Mutating a nanobody against a betaproteobacterial nuclease

The starting design is a nanobody that sits against a largely helical face of a nuclease from Betaproteobacteria, using all three CDRs and part of its framework. All structures and binding effects here are computed, not measured.

Target (possibly one domain of the protein): MNFLRSIRQALIGVALIWTSLTVMSAEITGRVVGVSDGDTITVLVDGHDSVKVRLLGIDAPEKAQPFGAVSKRHLSDHVFGKTVTVETTKKDRYGRVLGRVLVNGADVCLEQIRAGLAWHYKQYANEQPEGLRLSYADAEQQARQGKLGLWGVPSQIPPWEFRHPERTRGEK

Starting nanobody: QVQLQESGGGLVQAGGSLRLSCAASGNTSSINIFGWYRQAPGKEREFVAGIYSSGPYYADSVKGRFTISRDNAKNTVYLQMNSLKPEDTAVYYCAAKPFLSSTIYWGQGTQVTVSS

Predicted starting complex, target first:
Amino acid sequence: MNFLRSIRQALIGVALIWTSLTVMSAEITGRVVGVSDGDTITVLVDGHDSVKVRLLGIDAPEKAQPFGAVSKRHLSDHVFGKTVTVETTKKDRYGRVLGRVLVNGADVCLEQIRAGLAWHYKQYANEQPEGLRLSYADAEQQARQGKLGLWGVPSQIPPWEFRHPERTRGEK
Amino acid sequence: QVQLQESGGGLVQAGGSLRLSCAASGNTSSINIFGWYRQAPGKEREFVAGIYSSGPYYADSVKGRFTISRDNAKNTVYLQMNSLKPEDTAVYYCAAKPFLSSTIYWGQGTQVTVSS
Repeated sequence: MNFLRSIRQALIGVALIWTSLTVMSAEITGRVVGVSDGDTITVLVDGHDSVKVRLLGIDAPEKAQPFGAVSKRHLSDHVFGKTVTVETTKKDRYGRVLGRVLVNGADVCLEQIRAGLAWHYKQYANEQPEGLRLSYADAEQQARQGKLGLWGVPSQIPPWEFRHPERTRGEK
Repeated sequence: QVQLQESGGGLVQAGGSLRLSCAASGNTSSINIFGWYRQAPGKEREFVAGIYSSGPYYADSVKGRFTISRDNAKNTVYLQMNSLKPEDTAVYYCAAKPFLSSTIYWGQGTQVTVSS
């Protein structure tokens, strides 16, 4: 009488799942129900949630600056009352969704720069994908060379200097 | 391609008026910004007036004297220049920019000379 229980050791295969923490872009889709200035909109999501969106990678002139009203109206003409897609990864310190805004696949953040109605905002440029960052920088350079909008008048003060004149940082 | 042709320049006495025209031809359907620029001898080209789909904008030096307007049916933009001064003497250029493009189209220019 042989008393041999074969203990089948279950090999717990510790699969080291290498989980990369991927920061996923979120998408918000909704109708534009407000335009506050040349880089800030309000999007109505699911028919009832108002979301304030700050256009990523640009800084438009303030309302009191030259071209401030023109920049706001230019953005409004292209987005107001339309369904937009907002590509975002975060909110800013004021609780606004920071995002790239698309209308029918067209990047309206980039169009504000192309029209000479916003700066490429270098402070957050490293948070853009490289291809997008380079295209925004190129669009600003072309608007500058053509003296379009902002670039056609002398002595423009960037909005970040206009907001904080005693703490100027030489931002591009 | 878009072609721009300015007209209406000339010699005028100070206090006088001129109306510049800029006719656009070619693929004009996507143009959303027209502008007038000027360049005096030995100076950089400067902005005079622009018209966006939402309305006009003026340089401070011409505000209240110059009026930009657009006739979409004729693809033509105008610059009405009133109360002209000798410092308004320049070559005036029309510019156009299509929506979603960085390309700026320029006219050949028209001379405006304001004598005192």

Numbering runs sequentially along each chain, not by an antibody scheme. CDR1 meets the target's His74 and Ala115, CDR2 covers its Phe67, Val70, Arg73 and Asp77, and CDR3 lies across its Glu111 and Arg114. Each candidate is built on the baseline, the best design so far, and compared with it.

The first candidate is N32Y, and the baseline is by far the better predicted binder of the two. Asn32 in CDR1 hydrogen-bonds to the target's His74. With tyrosine there is no reliable pose, perhaps because the ring is too bulky for this polar site.

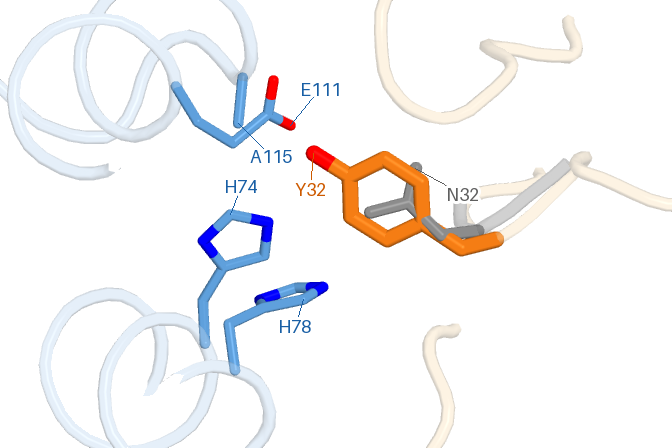
N32Y near target His74, His78 and Glu111, with the old side chain gray, the new one orange and target residues blue. Only one of the repeated predictions is pictured each time, with dashes for its possible hydrogen bonds; a bond that most other predictions lack is treated as absent in the text.

My reading of the prediction for S54N/L100A is that it weakens binding greatly. Ser54 in CDR2 rests on target Arg73, while Leu100 in CDR3 packs against target Ala106 and Glu111. The variant finds no convincing placement. Alanine would give up most of leucine's packing, but either mutation could be responsible.

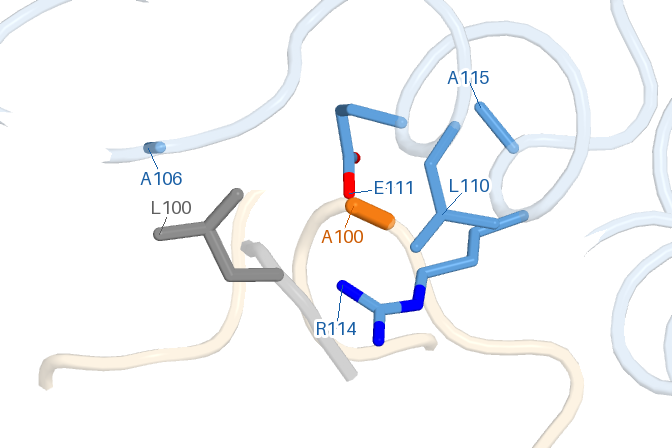
L100A with target Ala106, Leu110, Glu111 and Arg114.

If I33L is introduced, predicted binding improves. This CDR1 side chain trades target Ala115 for Leu148, and neighboring Asn32 gains a hydrogen bond to target His78. The binder's Lys97 loses target Leu148, and Ser102 loosens from target Gln142. Leucine's different branching may let the loop settle better. I33L joins the baseline.

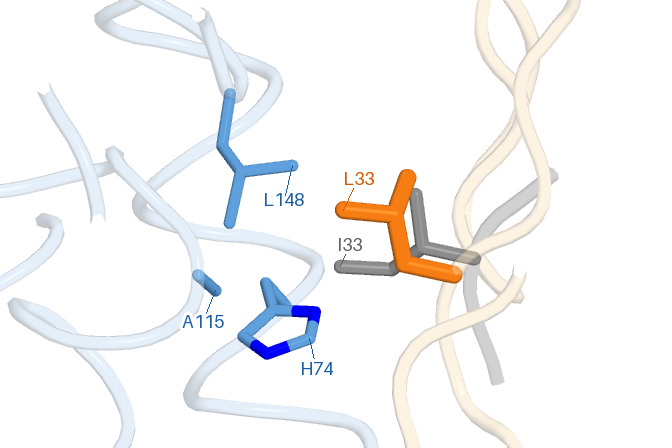
I33L with target His74, Ala115 and Leu148.

Following L33I/K97I/F99I, the target is expected to be bound far worse, and no dependable pose emerges. Besides undoing the previous gain, this removes Lys97's salt bridge to target Glu111 and the Phe99 ring that lies against target His78, Ala106 and Glu111. Leaving that carboxylate without its positive partner is a plausible cost.

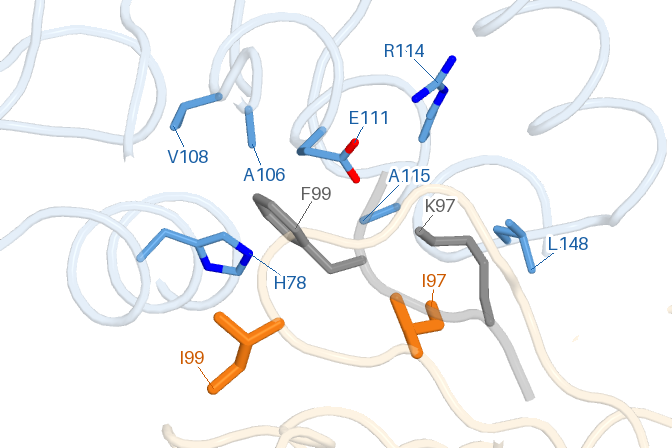
K97I and F99I with target His78, Glu111 and Arg114.

For Y52F/K97R, the computed change in binding is a large decrease. Tyr52 in CDR2 packs on target Val70, His74 and Leu117 and hydrogen-bonds to the target backbone at Ala115 and Gly149. Phenylalanine lacks the hydroxyl, while arginine keeps the charge at 97. The pair yields no trustworthy complex, so the contacts cannot apportion blame.

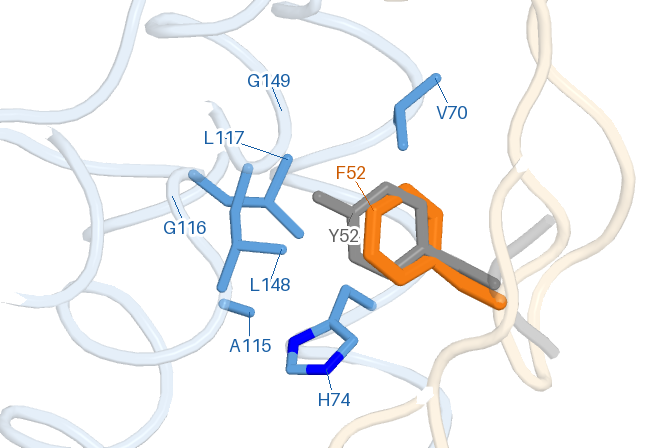
Y52F with target Val70, Ala115, Leu117 and Gly149.

S53A/Y57S/Y58F comes out as likely much looser than the baseline, with its position on the target unresolved. In CDR2, Ser53 and Tyr58 only graze the target, but Tyr57 packs on target Phe67 and bonds to the Gly149 backbone. Losing that ring is my main suspect, though it is not tested alone.

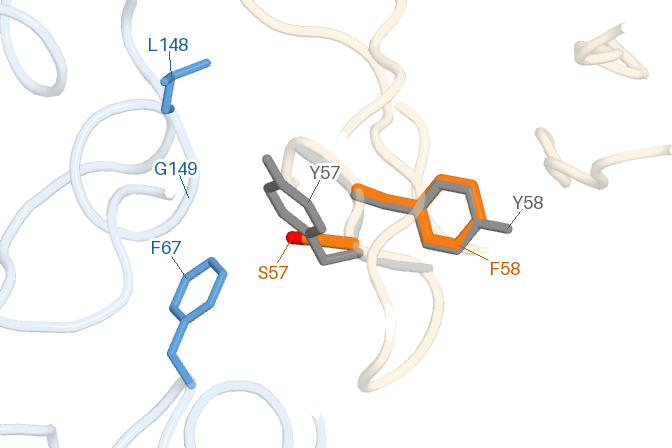
Y57S and Y58F with target Phe67, Leu148 and Gly149.

Between Y57N/K97Y/L100K and the baseline, the prediction strongly favors the baseline. The variant cannot be placed with confidence. It removes the ring at 57 and the salt bridge at 97, and puts a charge where Leu100 meets the target's nonpolar Ala106 and Leu110, close to Arg114. Any of these could hurt.

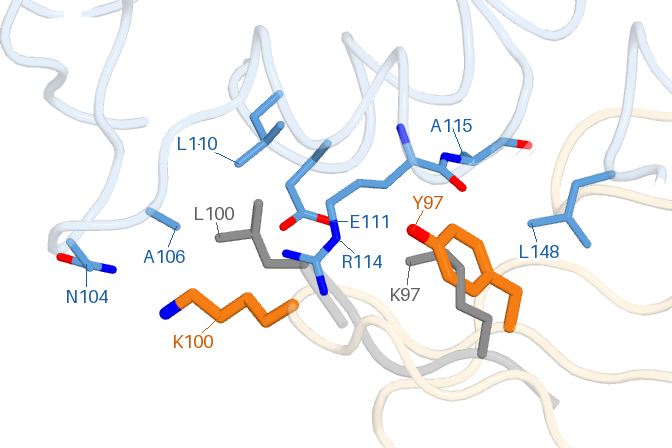
L100K and K97Y with target Leu110, Glu111 and Arg114.

I take Y58S/L100I/S101N to weaken predicted binding sharply, and its pose is uncertain. Tyr58 and Ser101 merely brush target Val153 and Arg114, respectively. Leu100 both packs and makes backbone hydrogen bonds to target Glu111 and Arg114. Isoleucine branches closer to the backbone and might disturb that arrangement despite being equally greasy.

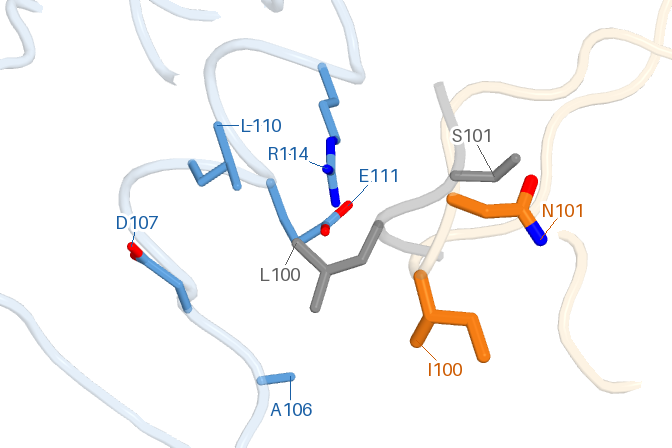
L100I and S101N with target Ala106, Leu110 and Arg114.

With L33M/S53Y/L100Y in place, modelled binding falls steeply. Methionine replaces the leucine touching target Leu148, and large rings replace both Ser53, beside target Asp77, and Leu100. Crowding is a reasonable guess, but there is no settled complex to check it against.

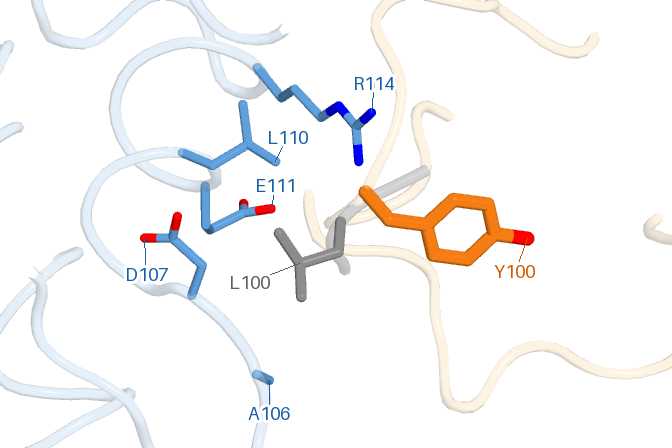
L100Y with target Ala106, Leu110 and Glu111.

After S54D/L100K/S102T, the nuclease should be held much less well, according to the prediction. Ser54's backbone bonds to target Asp77, so aspartate would bring like charges together. Lysine again replaces the nonpolar Leu100, while Ser102 has little contact to lose. No credible binding mode appears.

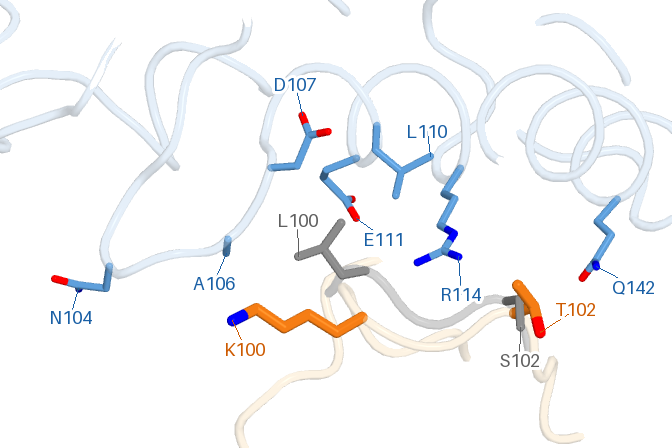
L100K and S102T with target Leu110, Arg114 and Gln142.

For N32G, the predicted effect is a large drop. In this baseline, Asn32 packs on target His74 and His78 and hydrogen-bonds to His78 and Glu111. Glycine keeps no steady contact, and the binder's Tyr52, Phe99 and Leu100 each lose some packing too. Since tyrosine also fares badly, the site seems to need a compact polar side chain.

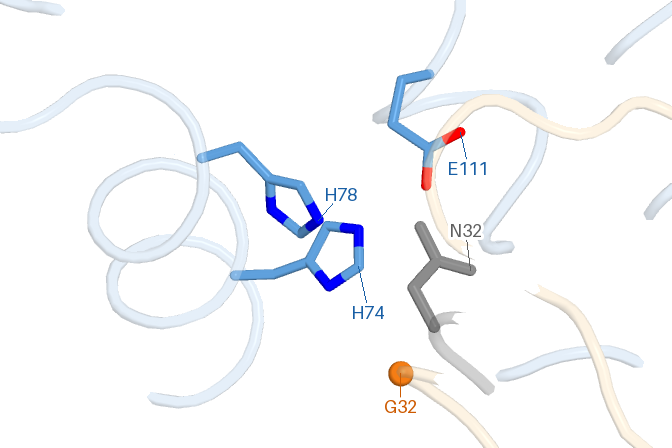
N32G with target His74, His78 and Glu111.

G55A/K97R is computed to be much tighter than the baseline. Gly55 in CDR2 has no steady contact, whereas alanine packs on target Val70 and Arg73. Arg97 keeps the salt bridge to target Glu111 but no longer packs on Arg114. The binder's Ser53 gains a hydrogen bond to target His74 and Tyr52 reaches target Phe67, while CDR1 loses some packing. The new methyl may fill a gap and steady the loop, though neither mutation is isolated. Both carry forward.

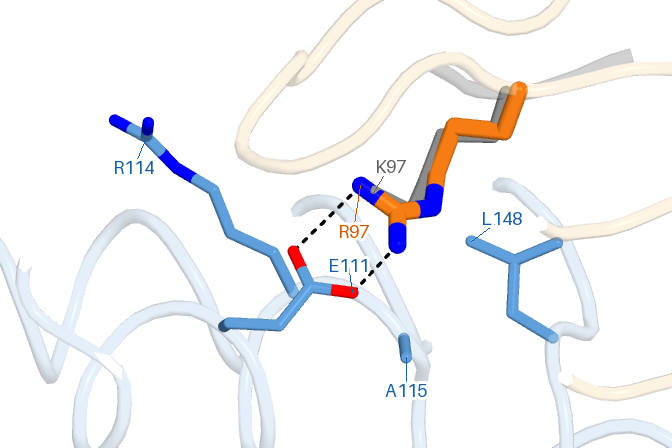
K97R with target Glu111, Arg114 and Ala115.

Set F99Y/S101F beside the new baseline, and the baseline is predicted to bind far better. This adds a hydroxyl to a ring already lying against target His78, Ala106 and Glu111, and puts another ring where Ser101 skims target Arg114. Extra bulk may not fit in CDR3, but the variant's placement is too doubtful to tell.

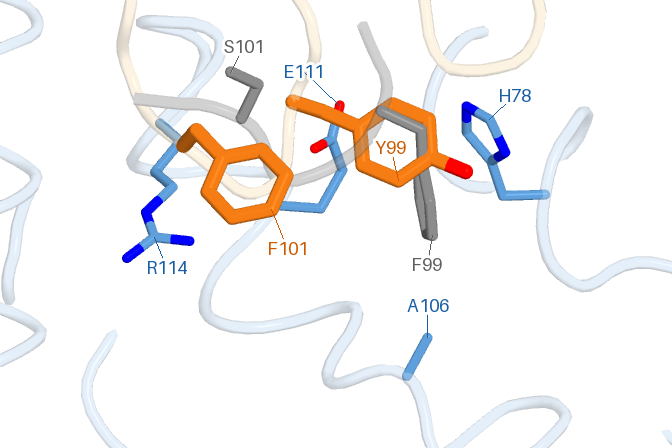
F99Y and S101F with target His78, Glu111 and Arg114.

My expectation from the modelling is that P56A weakens binding badly, leaving no well-defined pose. Pro56 hardly reaches target Val70, so contacts do not explain this. Proline restricts the backbone, and it may hold CDR2 in shape for its neighbors.

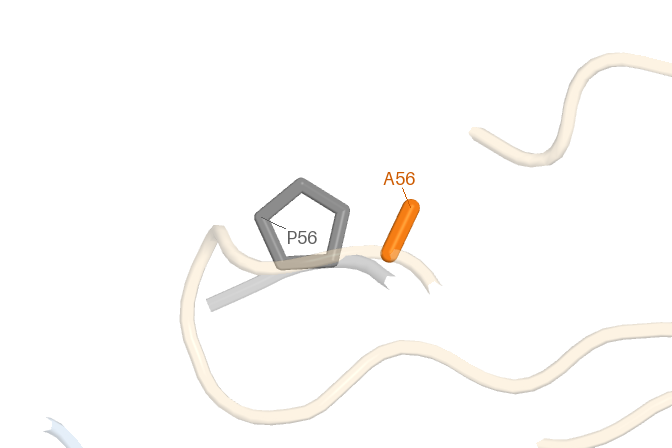
P56A, with no target residue close enough to be drawn.

If L33I/F34M/Y52F goes in, predicted binding improves. Leu33 has only marginal contacts by now, and isoleucine packs on target His74 and Ala115. Position 34 in CDR1 has no steady target contact before or after. Phe52 gives up the hydrogen bond to target Gly149 but keeps the packing on Phe67, Val70, Leu117 and Gly149, and the binder's Arg97 gains target Arg114 and Leu148. All three are kept, with the credit undivided. Y52F and K97R, so poor together earlier, now coexist, which suggests their effect depends on surrounding residues.

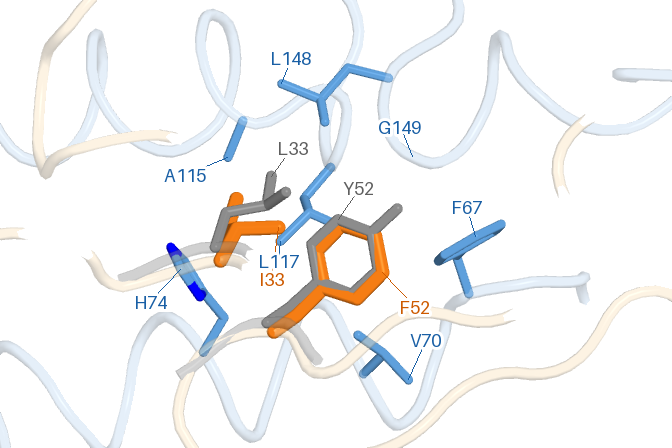
Y52F and L33I with target Phe67, Val70, His74 and Ala115.

That candidate is the best overall, with a confidently modelled interface and far better predicted binding than the start. Its net mutations are F34M/Y52F/G55A/K97R.

Final nanobody: QVQLQESGGGLVQAGGSLRLSCAASGNTSSINIMGWYRQAPGKEREFVAGIFSSAPYYADSVKGRFTISRDNAKNTVYLQMNSLKPEDTAVYYCAARPFLSSTIYWGQGTQVTVSS

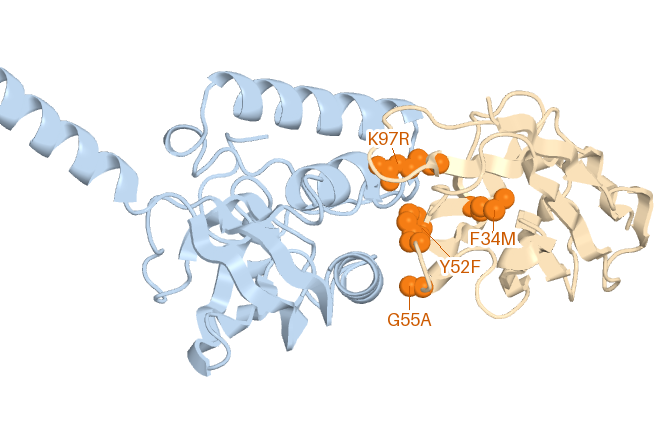
The final complex, with the target pale blue, the binder pale orange and side chains that differ from the start as orange spheres.

For this target, the predictions favor a compact polar Asn32 bonding to the target's His78 and Glu111, and a positive residue at 97 pairing with that same glutamate. They favor Phe99 and Leu100 over the target's Ala106 and its surroundings, and aromatic rings at 52 and 57 against its Phe67 and Val70. Small residues at 53 to 55 suit the helix bearing the target's Arg73, His74 and Asp77, with Pro56 apparently supporting the loop. Position 33 takes leucine or isoleucine, depending on context.

The clearest things to avoid are tyrosine or glycine at 32 and alanine at 56, each tested alone. Losing the charge at 97, removing the ring at 57 and replacing Phe99 or Leu100 also accompany poor predictions every time, but always alongside other mutations, so those warnings are less certain.